Researcher: The target is a POTRA domain-containing protein from Tenacibaculum sp. SG-28: MRLFKNIGITTLLFLISSLLSAQEYNLKLSAKDNLDRQVLKSITHKNKFKTETALLLEFEKIEAILKRKGYFNYQYTTTKNRNTFTYKFTLQKKQT

The starting nanobody, numbered sequentially along its chain, is: QVQLVESGGGLVQAGGSLRLSCAASGFTDYPYLLGWYRQAPGKEREFVAAISDSTGRTYYADSVKGRFTISRDNAKNTVYLQMNSLKPEDTAVYYCAVFGPDEGSEDDYYEYWGQGTQVTVSS

Computed backbone of the complex, before any changes:
């Protein structure tokens, strides 16, 4: 502790600067219909990201999974609150 | 290997326009996003715009929607950022960037960055 006093102050300032420059982005999926929520819940995905672009890339992977499950006509709206992106889905009828 | 070369930065008066270009090469077959970030002095690097390689979908930060347009040439080798109605708060170093999944990394994606081009908007 004694040896780290000056290092601690410099490290704290660096950490404060890093916190100001490092943001966490959160991805959330939702739906009004209960069956749609269960389908979304079955998709394994990441939910925290260092950049908005990484979040967007994950969302495109989620869309690809939905299409593979037969949902080609889904709709969604996007809500952004600070760094949280919520995608609210209506999955529509599964195609065969 | 991925290579990113930016151009088109400069000095412009408020209300003016600039067009940034990013020549990009060396991509793998993985789905990826190409885009633009910017960093003003004393601030975090922030997202500006992106275009998806696989879908062509565009994404914009709220602060630039309606003013900036990202696009891509037919050969998918160059990404453009058309910046209209520029404001002094758009002053920053603009970075071209590529993002894709990284199956061997805990960070969940790979990223490559250009060296940046300065955009200065005078009032």
């Amino acid at each position: 502790m004694r040896l780290f006093k000056n290092i601690g102050i410099t490290t704290l300032l660096f950490l404060i600067s890093s916190l100001l420059s490092a943001q966490e982005y959160n991805l959330k999926l939702s739906a009004k219909d209960n069956l749609d929520r269960q389908v979304l819940k079955s998709i394994t995905h990441k939910n925290k990201f260092k950049t908005e672009t990484a979040l967007l890339l994950e969302f495109e992977k989620i869309e690809a999974i939905l299409k593979r499950k037969g949902y080609f006509n889904y709709q969604y709206t996007t809500t952004k609150n600070r760094n949280t992106f919520t995608y609210k889905f209506t999955l529509q009828k599964k195609q065969t | 290997q991925v290579q990113l070369v930016e151009s088109g930065g400069g000095l412009v008066q408020a209300g003016g326009s600039l067009r940034l270009s990013c020549a990009a090469s060396g991509f793998t077959d993985y789905p990826y996003l190409l885009g633009w970030y910017r960093q003003a002095p004393g601030k975090e690097r922030e997202f500006v715009a992106a275009i998806s390689d696989s879908t062509g979908r565009t994404y914009y930060a709220d602060s630039v929607k309606g003013r900036f347009t990202i696009s891509r040439d037919n050969a998918k080798n160059t990404v453009y950022l058309q910046m209209n109605s520029l404001k002094p708060e758009d002053t920053a170093v603009y970075y071209c960037a590529v993002f894709g999944p990284d199956e061997g990394s805990e960070d969940d994606y790979y990223e490559y960055w250009g060296q940046g081009t300065q955009v200065t908007v005078s009032s």

Modeller: Every structure and binding outcome here is predicted rather than measured.

Researcher: The first trial is R57K with Y59K in the binder's CDR2, where neither residue has reliable contacts. True or false: these substitutions would cost predicted binding.

Modeller: True, predicted binding falls. Neither design docks convincingly, so the cause is unclear.

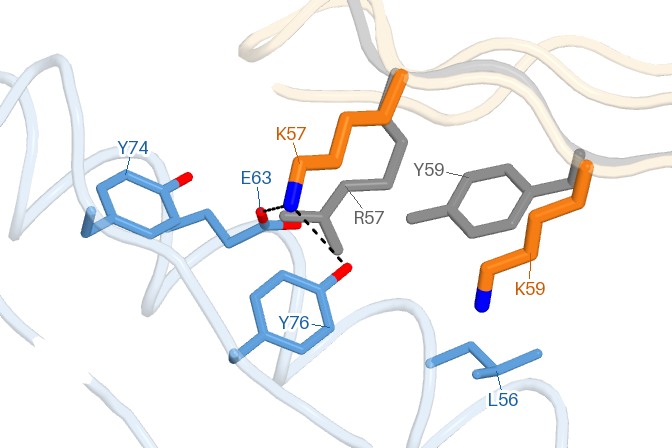
R57K and Y59K overlaid near target Leu56, Glu63 and Tyr76, with old side chains gray, new ones orange and target residues blue. These views use one predicted model apiece and draw its polar contacts as dashes; the text counts only contacts that most of the models share.

Researcher: Could R57S with P101V in CDR3, again with no reliable starting contacts, cost the binder some grip?

Modeller: Yes, the predicted grip loosens, with no dependable pose to explain it.

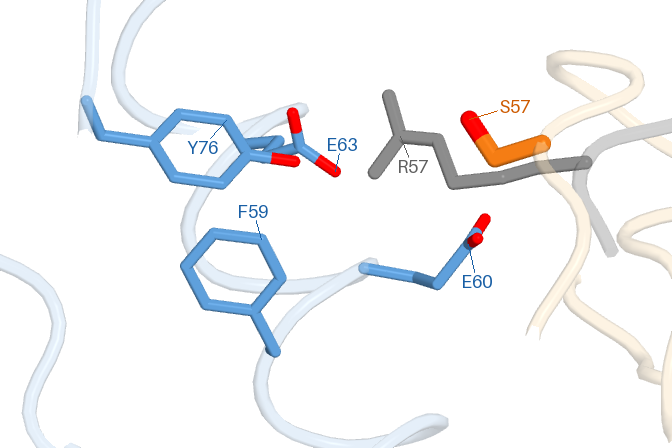
R57S near target Phe59, Glu60, Glu63 and Tyr76.

Researcher: Say whether R57G, P101A and Y109S, in those same unplaced loops, raise binding.

Modeller: They don't; they lower predicted binding. Docking remains uncertain, and the start stays the running best.

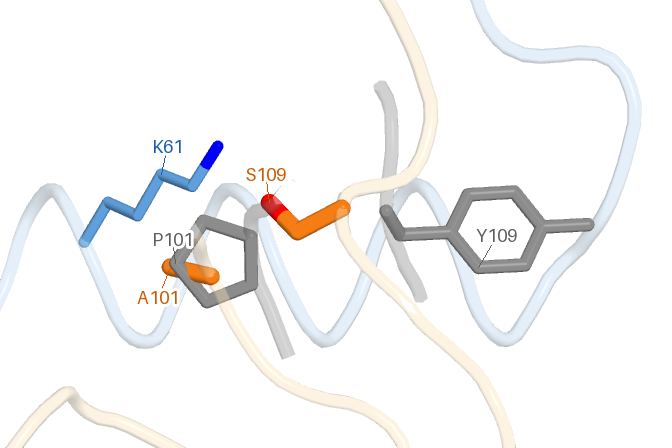
Y109S and P101A overlaid near target Lys61.

Researcher: True or false: R57N with F99L, at another CDR3 position lacking a clear partner, would cost binding.

Modeller: False; predicted binding improves greatly, and this becomes the running best. A confident pose appears, with Leu99 against target Leu57 and Asn57 grazing target Glu60 and Glu63. Leucine may fit that hydrophobic helix surface better than phenylalanine, but neither substitution is tested alone.

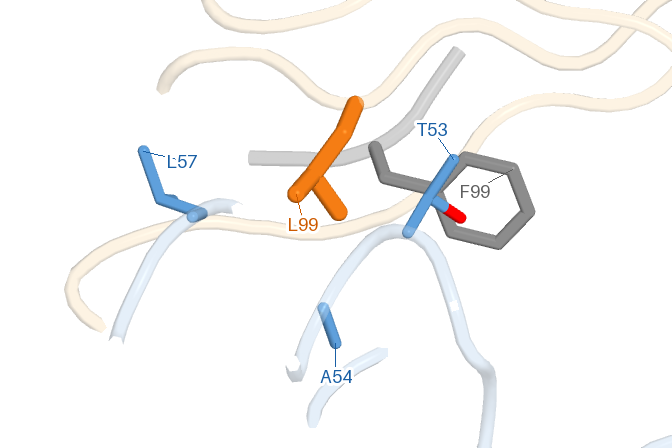
F99L overlaid near target Thr53, Ala54 and Leu57.

Researcher: Binder Glu111 hydrogen-bonds to target Thr51 and Thr53, while Glu103 and Asp107 lack steady partners. Could E103Q, D107F and E111L weaken the grip?

Modeller: Yes, the predicted grip loosens sharply and the pose becomes uncertain. Leucine's side chain cannot accept those hydrogen bonds, which probably contributes.

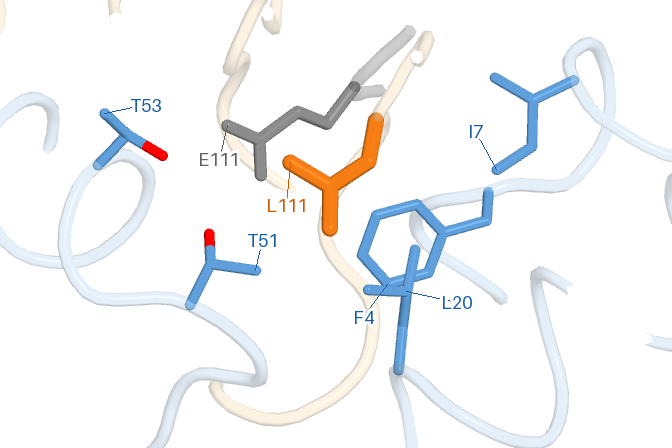
E111L on the earlier pose, near target Thr51 and Thr53.

Researcher: Binder Tyr32, in CDR1, rests on target Leu57, and Ser52 hydrogen-bonds to target Glu60. Say whether Y32F with S52R raises binding.

Modeller: It doesn't; predicted binding drops steeply, leaving no reliable pose. Arginine could pair with glutamate but may be too long here, and tyrosine's lost hydroxyl may also matter.

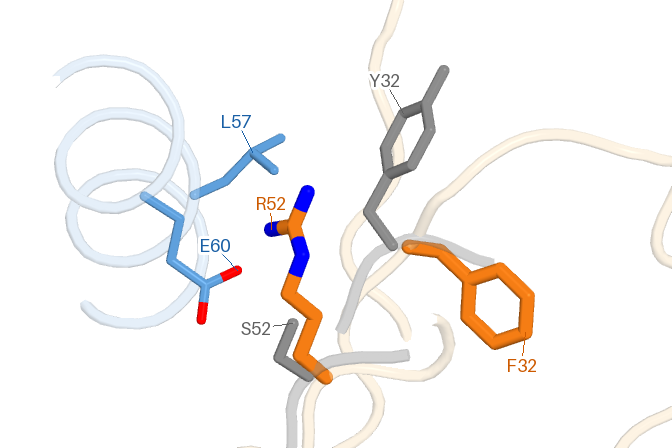
S52R and Y32F on the earlier pose, near target Leu57 and Glu60.

Researcher: True or false: S52P with Y110N would cost binding. Ser52 bonds to target Glu60, whereas binder Tyr110 has no lasting contact.

Modeller: True, much predicted binding is lost. The binder docks differently, with Pro52 against target Glu60 and Asn110 unengaged. Proline has no hydroxyl to offer that carboxylate, a plausible cause.

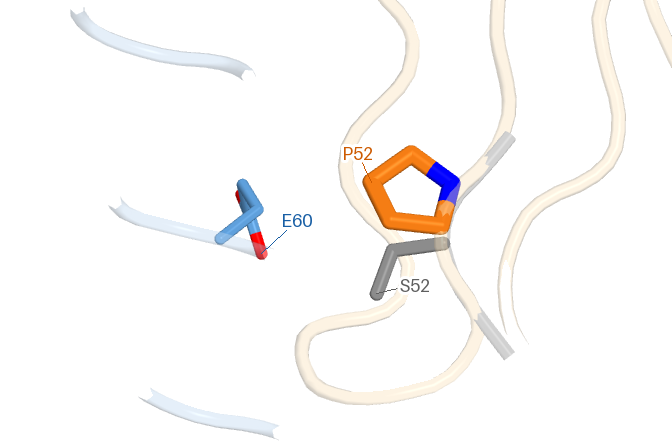
S52P overlaid near target Glu60.

Researcher: Binder Asp29, Thr58 and Ser105 make no steady target contact. Could D29S, T58P and S105Y cost any grip?

Modeller: Yes, the modelled grip is far weaker, and docking becomes unreliable. The contacts don't explain why.

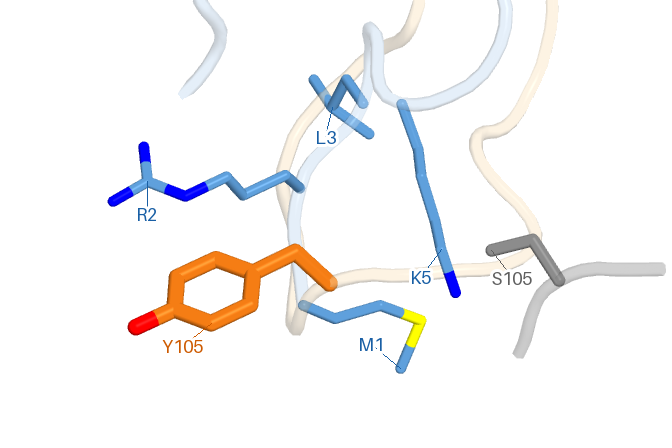
S105Y on the earlier pose, near target Met1, Arg2, Leu3 and Lys5.

Researcher: Say whether Y32H with Y110L raises binding. Of these binder tyrosines, only Tyr32 holds the target, at Leu57.

Modeller: It doesn't; predicted binding is much lower. Neither new residue makes steady contact, and the pose shifts. Binder Leu99 moves from target Leu57 to Thr53 and Ala54, while framework Tyr37 and Phe47 each lose a contact. Tyr32 may help keep the binder aligned on the helix.

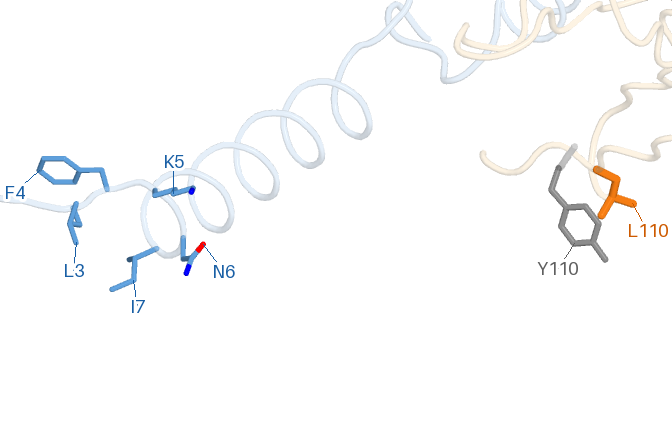
Y110L near target Leu3, Phe4 and Ile7.

Researcher: Binder Tyr32 and Tyr109 both touch target Leu57, Tyr109 also meets target Ala54, and binder Glu106 is free. True or false: Y32W, E106I and Y109Q would cost binding.

Modeller: True, the predicted loss is large, with no trustworthy pose. Enlarging one ring and removing the other may spoil the packing around target Leu57.

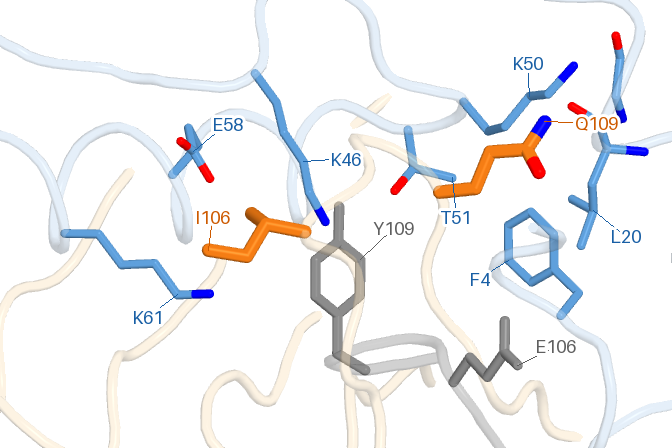
E106I and Y109Q on the earlier pose, near target Lys46, Glu58 and Lys61.

Researcher: Could Y32S with D108T loosen the grip? Tyr32 leans on target Leu57, and Asp108 only brushes target Lys46 and Lys61.

Modeller: Yes, the predicted grip weakens greatly and no clear pose remains. Serine probably cannot replace the ring's packing, and losing negative charge near lysines may add to the cost.

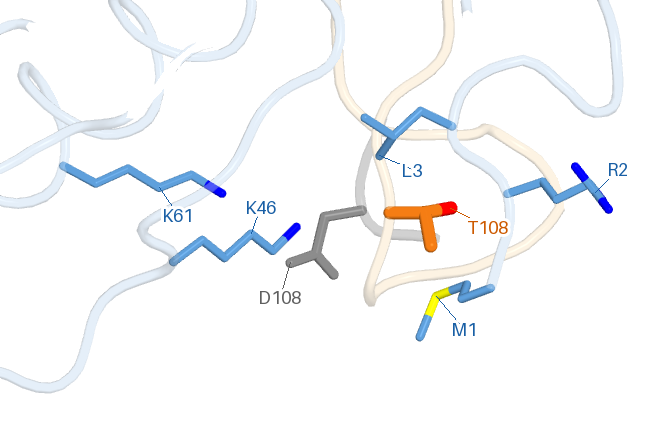
D108T on the earlier pose, near target Lys46 and Lys61.

Researcher: Binder Thr55 hydrogen-bonds to target Glu60; Asp102 and Glu106 in CDR3 are unengaged. Say whether T55R, D102H and E106I raise binding.

Modeller: They don't; computed binding falls heavily. In a different pose, Arg55 forms a salt bridge with target Glu63, Ile106 meets target Arg68, and His102 stays free. These new contacts apparently cannot make up for the original arrangement.

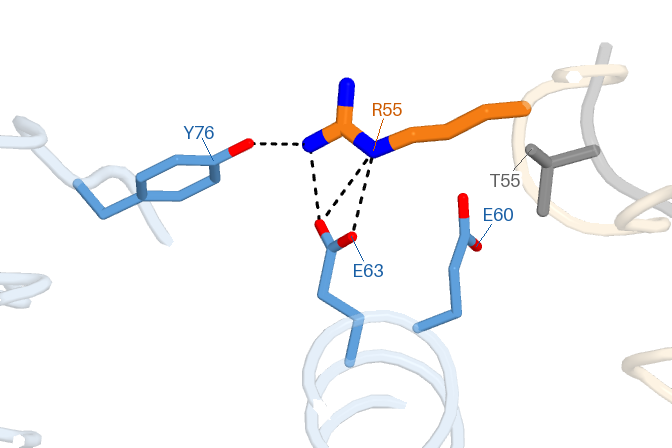
T55R near target Glu60, Glu63 and Tyr76.

Researcher: Binder Leu33 sits against target Leu56 and Leu57, while binder Tyr112 has no stable partner. True or false: L33E with Y112F would cost binding.

Modeller: True, predicted binding is far poorer and the pose is uncertain. Burying a carboxylate against two leucines is probably costly, because it sheds water without gaining a polar partner.

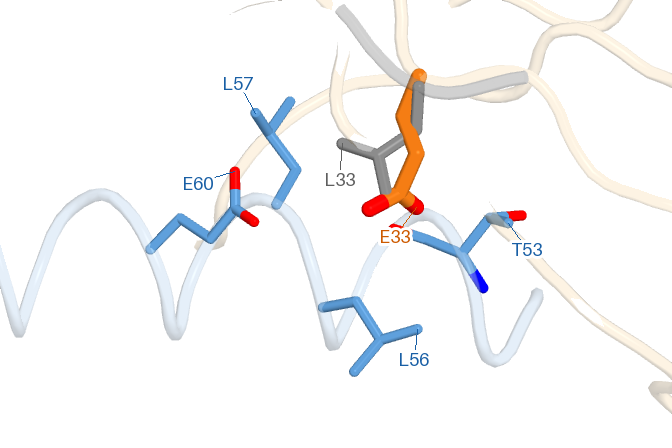
L33E on the earlier pose, near target Thr53, Leu56, Leu57 and Glu60.

Researcher: Could E103Q with S105L cost grip, given that neither binder position steadily touches the target?

Modeller: Yes, the predicted grip loosens a great deal. The pose shifts, yet neither new residue engages the target, so direct contacts offer no explanation.

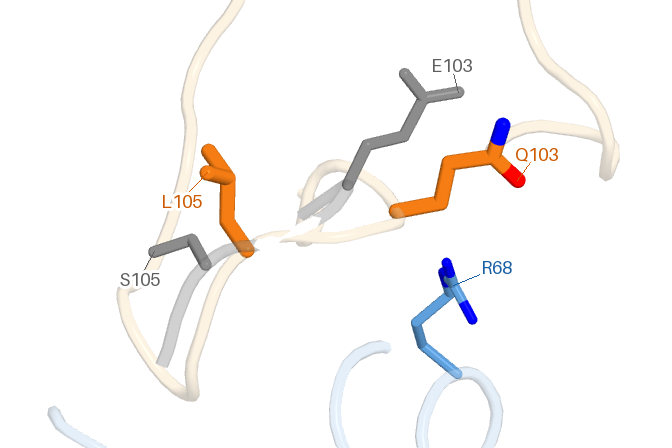
S105L and E103Q overlaid near target Arg68.

Researcher: Binder Thr55 and Tyr59 hydrogen-bond to target Glu60, Tyr59 also lies against target Leu56, and Asp108 skims two target lysines. Say whether T55H, Y59V and D108Y raise binding.

Modeller: They don't; predicted binding is far lower. The binder relocates, with His55 bonding to target Glu63 and Tyr76, Val59 touching target Glu52, and Tyr108 free. Removing two hydroxyl partners of target Glu60 probably undermines the earlier pose.

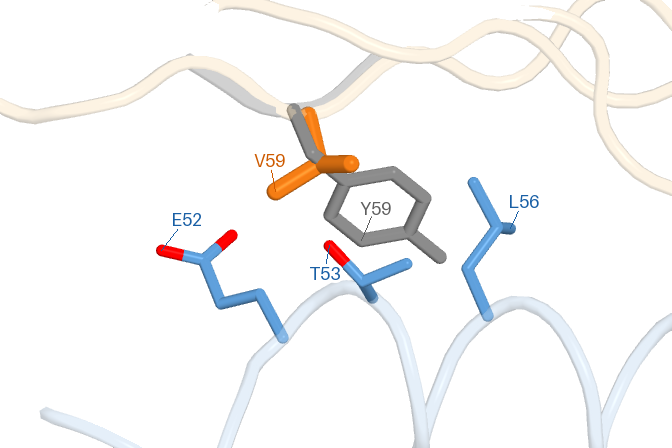
Y59V overlaid near target Glu52, Thr53 and Leu56.

Researcher: True or false: D102T with D108E would cost binding. Binder Asp102 is unengaged, and Asp108 just reaches target Lys46 and Lys61.

Modeller: False; predicted binding stays about the same, and the running best is unchanged. Neither new residue holds the target, suggesting that these aspartates contribute little specific contact.

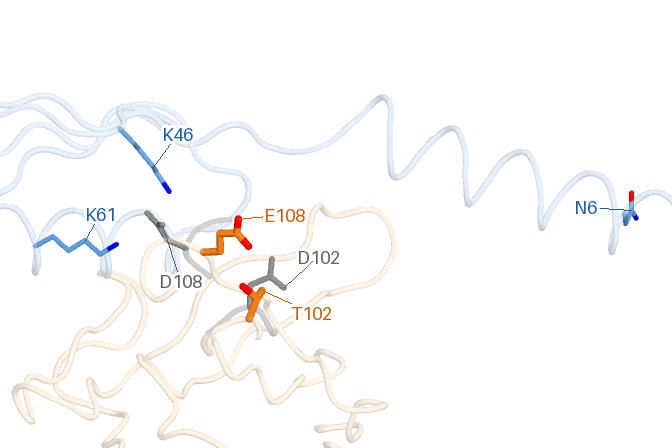
D108E and D102T near target Asn6, Lys46 and Lys61.

Researcher: Could L33F, T58P and Y110E cost grip? Leu33 touches target Leu56 and Leu57, while the other two have no steady contact.

Modeller: No, the predicted grip tightens, and all three enter the running best. Phe33 keeps both leucines and adds target Thr53 and Glu60, and binder Thr55 now also packs against that glutamate. Pro58 and Glu110 remain unengaged. The broader ring plausibly covers the helix better, though its effect is not isolated.

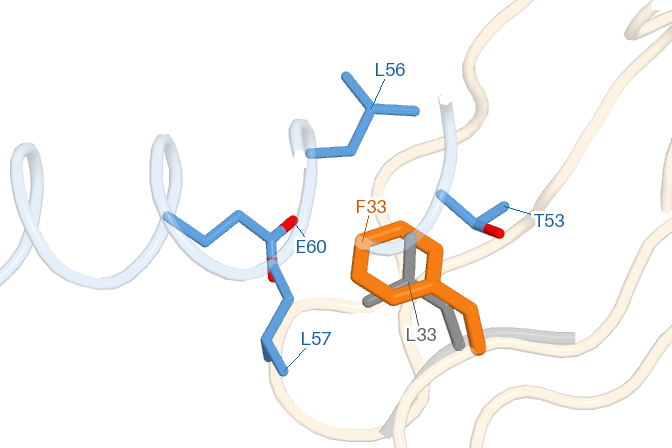
L33F near target Thr53, Leu56, Leu57 and Glu60.

Researcher: Binder Tyr32 touches target Leu57, and Leu99 now contacts target Ala54 and Leu57. Say whether Y32H with L99I raises binding.

Modeller: It doesn't; predicted binding falls sharply. His32 scarcely reaches target Leu57, and Ile99 settles on target Thr53 and Ala54. The shifted pose gains some CDR3 packing but loses binder Asp107's salt bridge to target Lys46 and Glu111's bond to target Thr51. A smaller ring and different branching may misalign the interface.

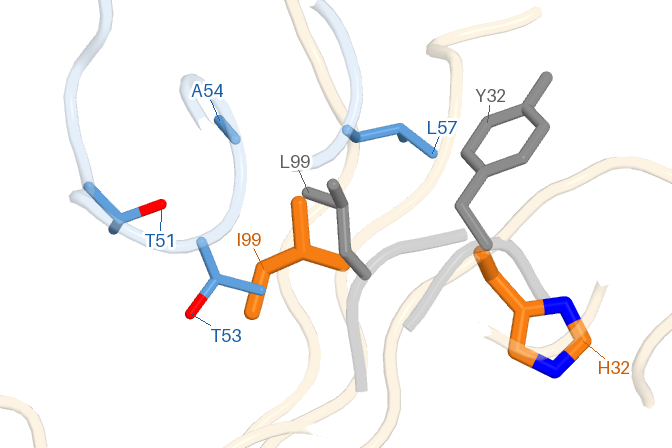
L99I and Y32H overlaid near target Thr51, Thr53, Ala54 and Leu57.

Researcher: Which design is best overall?

Modeller: The one carrying L33F, R57N, T58P, F99L and Y110E, which has a confident pose and far better predicted binding than the start: QVQLVESGGGLVQAGGSLRLSCAASGFTDYPYFLGWYRQAPGKEREFVAAISDSTGNPYYADSVKGRFTISRDNAKNTVYLQMNSLKPEDTAVYYCAVLGPDEGSEDDYEEYWGQGTQVTVSS

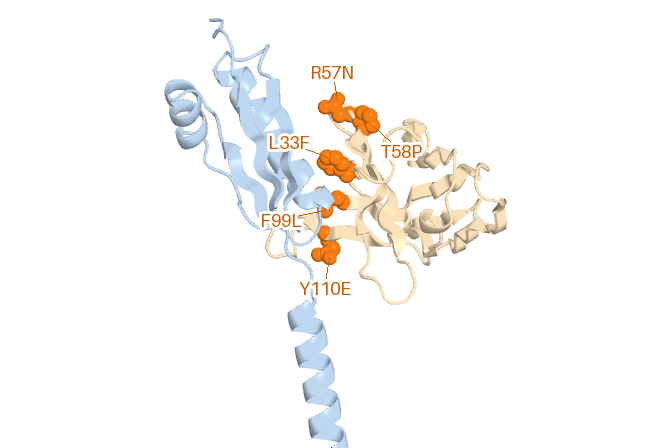
The final complex, with the target pale blue, the binder pale orange and side chains that differ from the start as orange spheres.

Researcher: What does this target want from a binder?

Modeller: The predictions favor hydrophobic cover for the target helix at Thr53, Ala54, Leu56 and Leu57, supplied by binder Leu99 and the rings of Tyr32, Phe33, Phe47, Tyr59 and Tyr109. Polar anchors surround that patch. Binder Ser52, Thr55 and Tyr59 offer hydroxyls to target Glu60, binder Tyr37 and Glu111 hydrogen-bond along target Thr51 to Thr53, and binder Asp107 pairs with target Lys46.

They disfavor designs that put charge at binder position 33, replace Tyr32 or Glu111, or remove the hydroxyls around target Glu60. Even contact-free loop positions need care, as both variants with a bulkier residue at binder position 105 fare badly. Because substitutions always come in groups, each single-position preference remains an inference.